Q: Which surface does this minibinder cover? Its target is serine/threonine-protein kinase B from Vibrionales, possibly a single domain of it.

Target: MTNLVVCFSLNRLKLISLSTNKLWQQLNSIFEQHKLWLKNQGGERIQLGNTDLSNLALQDVDLRCANLIRTDFSGADLSGANMNEANITYANFSHANLNNTSFRDADLRNANMSHAQMLNVDLLRADLFRTDFSNAQVSDSAFKRIDTGNTIIELRDPTRQCLSAN

Starting binder: SEPLEKKVASRMLYFTQKIVKENPGLSDEEVEKIVLERLEEAMKRNGGELNPDPQSQKALNESLAELVKEGKKEYKEKQ

A: It covers the target's N-terminal loop, the helical stretch after it, and neighboring polar loops. The binder meets these with its first and third helices and the loop preceding the third. Every structure and binding outcome here comes from computation, not measurement.

Q: Ala9, in the binder's first helix, rests against target Ile16 and Ser17. What does A9V do?

A: Predicted binding is stronger, and this mutant becomes the running best. Valine keeps both contacts and reaches target Thr20, while binder Glu5 picks up target Leu13. The added methyl groups probably fill spare room against the target helix.

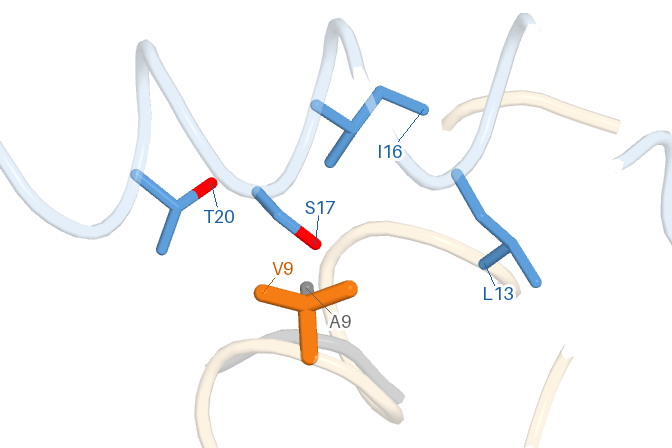
A9V beside target Ile16, Ser17 and Thr20, with the old side chain gray, the new one orange and target residues blue. In every panel, a dashed line is a polar contact in that particular model; the text goes by what most predictions agree on, which may be fewer bonds.

Q: Binder Leu4, on the same helix, lies against target Val6 and Phe8. How does L4S fare?

A: Computed binding goes down. Serine only grazes those residues, and binder Asp53 loses its backbone hydrogen bond to target Val6, although binder Gln17 gains packing against target Trp24. A small polar group likely covers this hydrophobic patch poorly.

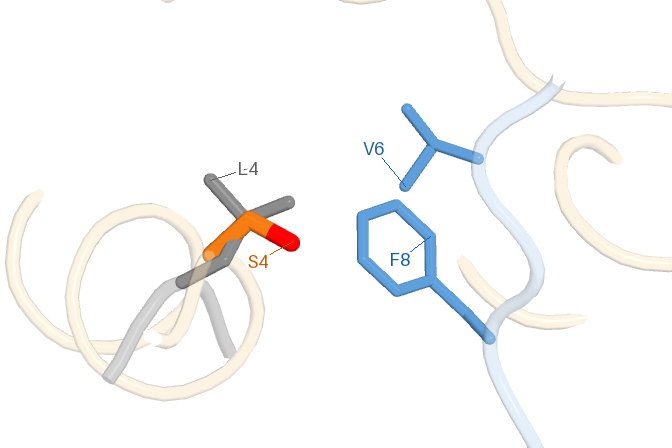
L4S with target Val6 and Phe8.

Q: And K7Y, where the binder's first-helix lysine touches target Asn55 and Gly75?

A: The predicted loss is large. No reliable pose emerges, so there are no new contacts to read. A rigid ring may fit these loops less easily than a flexible lysine.

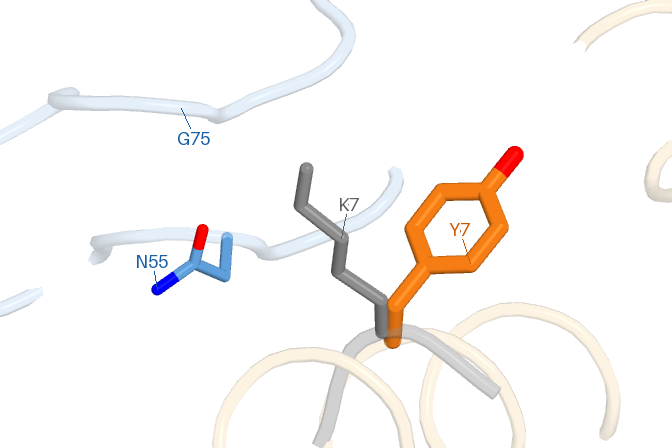
K7Y with target Asn55 and Gly75.

Q: Binder Glu5 forms a salt bridge with target Arg12 and contacts target Phe8, Leu13 and Ile16. What about E5D?

A: It is computed to be strongly unfavorable, and the binder's placement is uncertain. Aspartate keeps the charge but is one methylene shorter, which suggests that reach matters here.

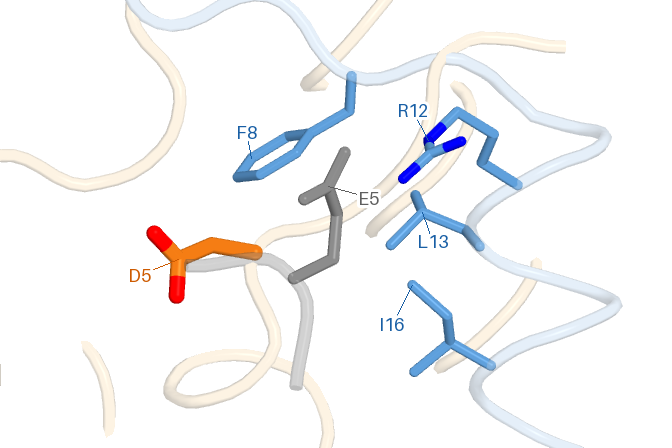
E5D overlaid on the earlier design's pose, with target Phe8, Arg12, Leu13 and Ile16.

Q: Further along that helix, binder Arg11 hydrogen-bonds to the backbone of target Asn55. What happens with R11H?

A: Predicted binding is far weaker, so the running best keeps arginine. Losing that hydrogen bond might contribute in this sequence, but without a dependable structure the cause stays open.

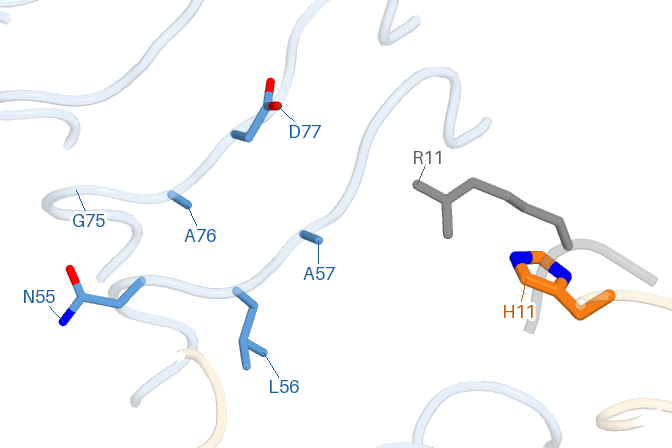
R11H with target Asn55, Ala57 and Asp77.

Q: What does E5R do to the binder, replacing the glutamate paired with target Arg12?

A: It brings a predicted loss. The arginine still touches target Phe8, Arg12 and Ile16, but places two positive charges close together. Binder Leu4 and Leu50 also lose target Phe8, and binder Leu13 loses target Trp24. Taken with E5D, this suggests the position needs both length and negative charge.

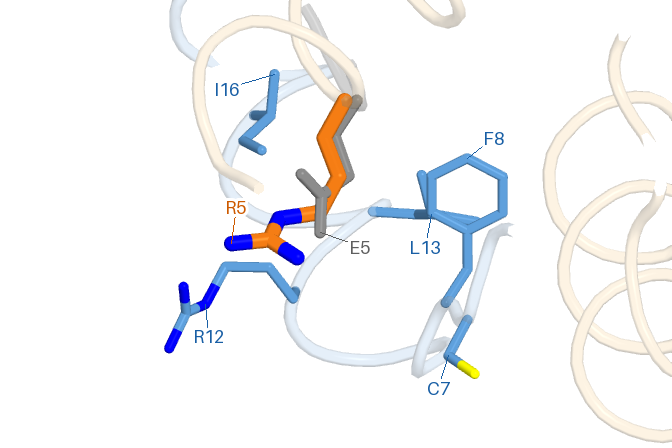
E5R with target Phe8, Arg12 and Ile16.

Q: In the binder's loop, Asn51 makes a backbone-to-backbone hydrogen bond with target Val6. How does N51R compare?

A: Computed binding is essentially unchanged, and the substitution is not kept. The bond survives and arginine touches target Asn3, while binder Leu13 loses target Trp24. A contact made through the main chain probably depends little on this side chain.

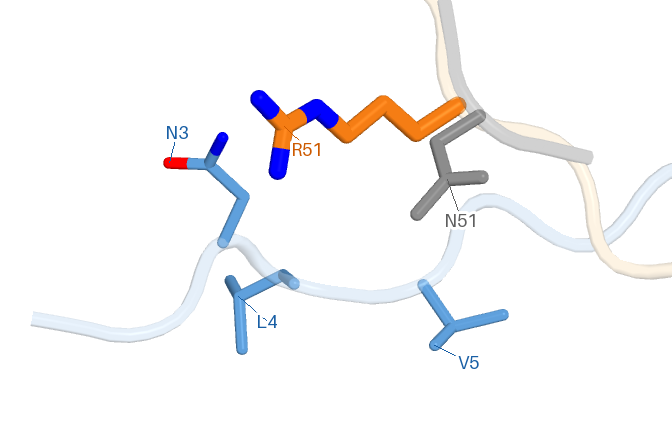
N51R with target Asn3, Leu4 and Val5.

Q: Binder Asp53, in that loop, also pairs with the backbone of target Val6 and sits against target Val5. What about D53F?

A: Computed binding drops sharply, with no trustworthy pose. The bulky ring may crowd the paired backbones, or aspartate may help the loop hold its shape.

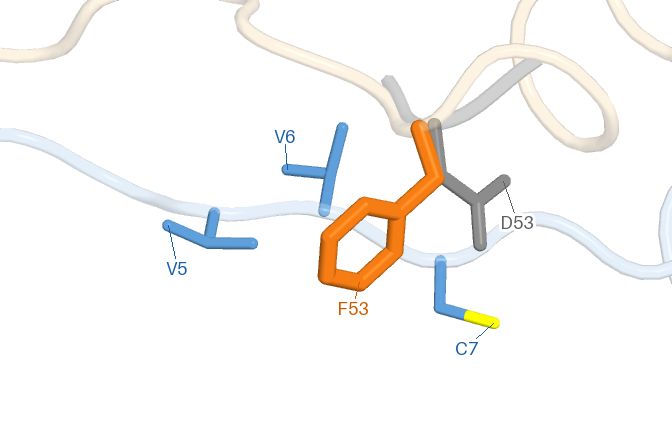
D53F with target Val5, Val6 and Cys7.

Q: And D53P, at the same contact with target Val5 and Val6?

A: This too is a large predicted loss, and the complex cannot be modelled with confidence. Proline lacks an amide hydrogen and restricts the backbone, either of which could disrupt the pairing.

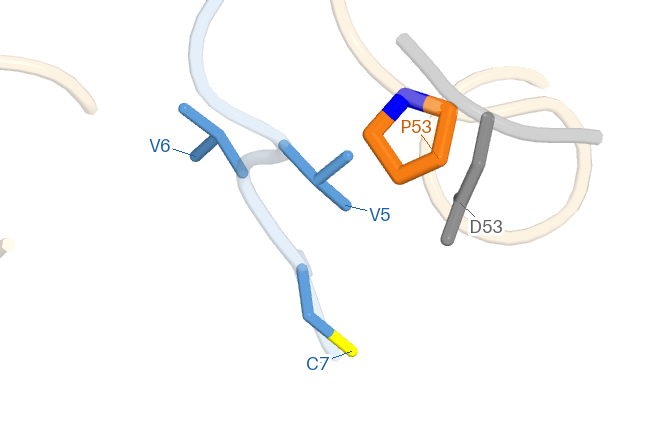
D53P with target Val5, Val6 and Cys7.

Q: On the binder's third helix, Glu62 leans on target Leu10. What comes of E62Y?

A: Predicted binding is much weaker, and no clear arrangement results. Tyrosine may be too bulky, and it removes a negative charge near target Lys14, though both explanations are tentative.

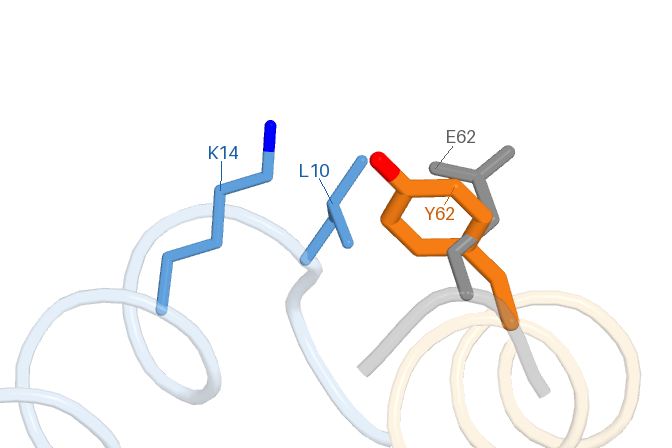
E62Y overlaid on the earlier design's pose, with target Leu10 and Lys14.

Q: Next door, binder Ser63 hydrogen-bonds to target Ser17. What does S63V do?

A: Computed binding goes up, and S63V joins A9V in the running best. Valine trades the hydrogen bond for packing against target Leu13. Elsewhere, binder Gln17 gains a hydrogen bond to target Asn28, and binder Val9 loses target Ile16. Covering a hydrophobic side chain seems to be worth more than the polar contact.

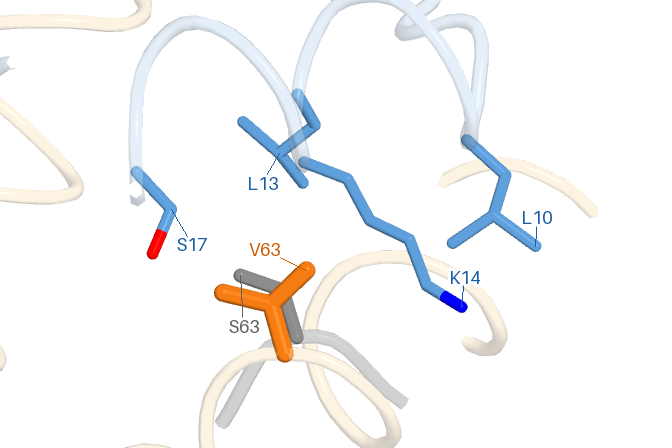
S63V with target Leu13 and Ser17.

Q: Binder Arg11 still bonds to the backbone of target Asn55. How does R11H fare on this running best?

A: Here it is a predicted gain and is carried forward. Histidine rests on target Ala57 and hydrogen-bonds to target Gln59 and Asp77. The binder's second helix joins in, its Arg45 backbone bonding to target Gln117 and its Asn46 to target Asp77. The compact polar ring plausibly suits these loops. Only S63V separates this mutant from the earlier R11H, so the surrounding sequence matters, but the contacts do not explain the reversal.

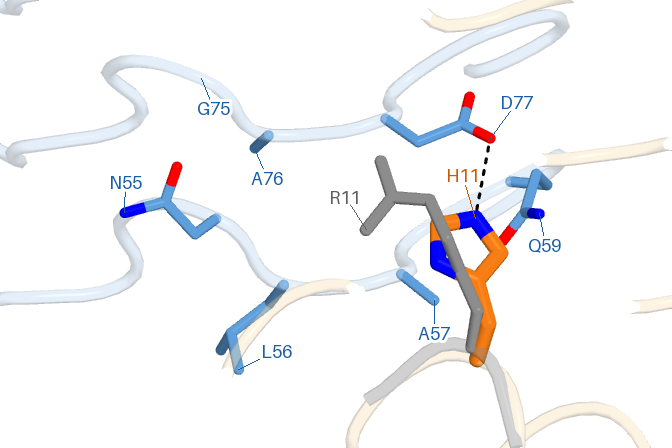
R11H with target Ala57, Gln59 and Asp77.

Q: At the start of the first helix, binder Glu2 forms a salt bridge with target Arg12 and touches target Ile16. What about E2D?

A: The substitution is computed to be highly unfavorable, leaving the pose unresolved. As at binder position 5, the shorter acid may struggle to reach its partners.

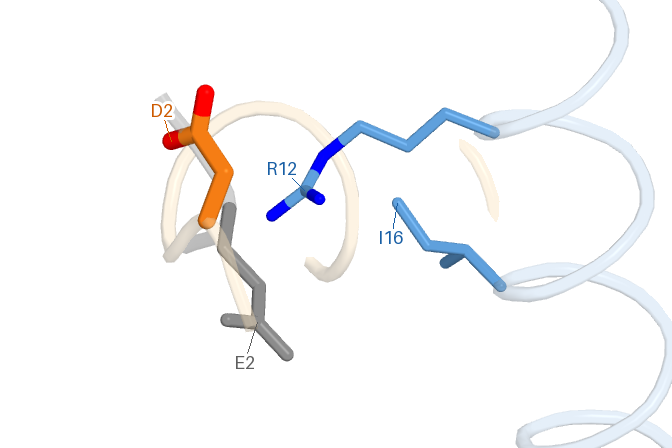
E2D with target Arg12 and Ile16.

Q: Binder Val9 now contacts target Ser17 and Thr20. What is the effect of V9I?

A: Predicted binding stays about level, so valine remains. Isoleucine touches the same two residues, and binder Gln17 adds packing against target Trp24. The extra carbon apparently finds little more to cover.

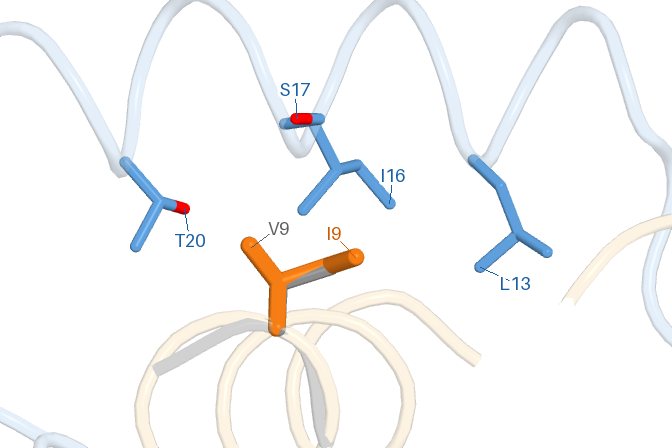
V9I with target Ser17 and Thr20.

Q: The binder's own Leu13, in its first helix, nestles against target Thr20, Asn21 and Trp24. How does L13Y do?

A: Computed binding goes down. Tyrosine retains target Trp24 and hydrogen-bonds to target Asn28, but gives up the other two contacts. Its neighbors shift too: binder Tyr14 loses target Trp24, and binder Val9 exchanges target Thr20 for Ile16. The larger ring probably unsettles more packing than its hydrogen bond repays.

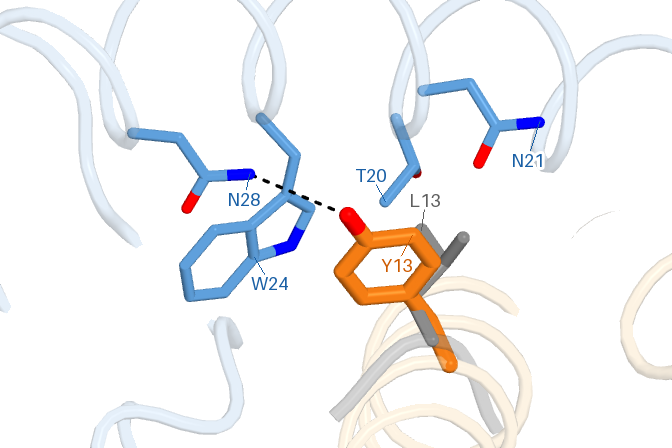
L13Y with target Thr20, Asn21, Trp24 and Asn28.

Q: Binder Ala59, in the third helix, touches target Leu10. What about A59K?

A: A large predicted loss follows, with no convincing pose. A long, charged side chain is likely hard to accommodate against this hydrophobic residue.

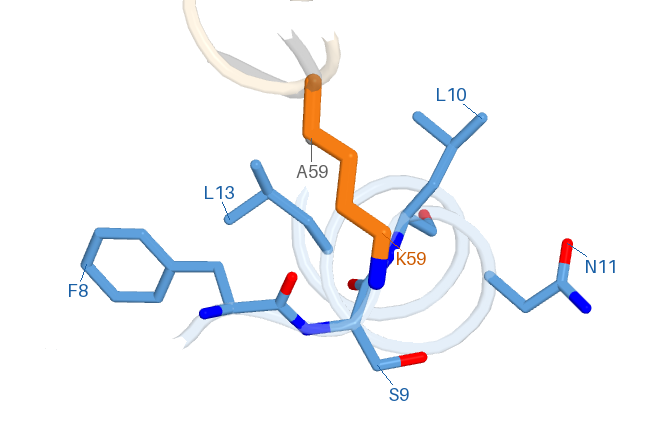
A59K overlaid on the earlier design's pose, with target Phe8, Leu10 and Leu13.

Q: And V9S, replacing the binder valine that meets target Ser17 and Thr20?

A: Predicted binding is far weaker, and the binder cannot be placed reliably. Since valine outranks alanine and isoleucine roughly matches valine, the site appears to reward branched nonpolar bulk, which serine lacks.

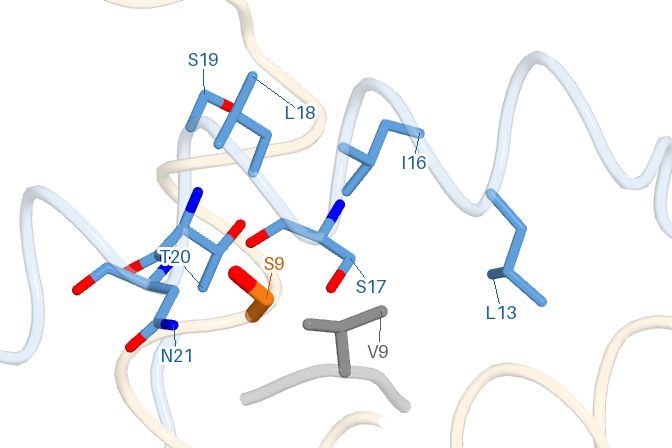
V9S overlaid on the earlier design's pose, with target Ile16, Ser17 and Thr20.

Q: Which design ranks highest overall?

A: The mutant carrying A9V, R11H and S63V does. Its predicted binding is far stronger than the starting binder's, and its interface is modelled with confidence.

Final binder: SEPLEKKVVSHMLYFTQKIVKENPGLSDEEVEKIVLERLEEAMKRNGGELNPDPQSQKALNEVLAELVKEGKKEYKEKQ

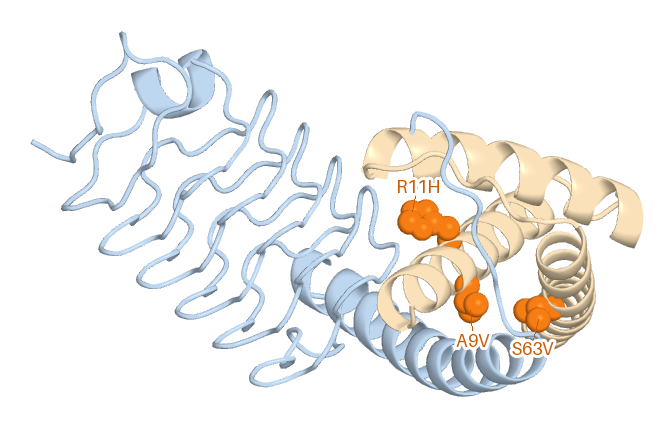
The whole final complex, with the target pale blue, the binder pale orange and the side chains changed by A9V, R11H and S63V as orange spheres.

Q: What does this target want from a binder?

A: The predictions favor modest nonpolar side chains along the target's helical stretch: valine or isoleucine at binder position 9, leucine at 13, alanine at 59 and valine at 63, with binder Leu4 covering target Phe8. They favor glutamates at binder positions 2 and 5, near target Arg12, and the best model pairs binder Glu62 and Glu66 with target Lys14.

Against the polar loops, that model retains binder Lys6, salt-bridged to target Asp52, and binder Lys7. Histidine at binder position 11 is favored only in the mutant that also has Val63. The binder's loop pairs with the backbone of target Val6, tolerating arginine at 51 but preferring aspartate at 53.

The predictions argue against shortening those first-helix glutamates, putting positive charge at binder positions 5 or 59, using serine at 4 or 9, introducing proline at 53, or adding large aromatic rings at 7, 13, 53 or 62.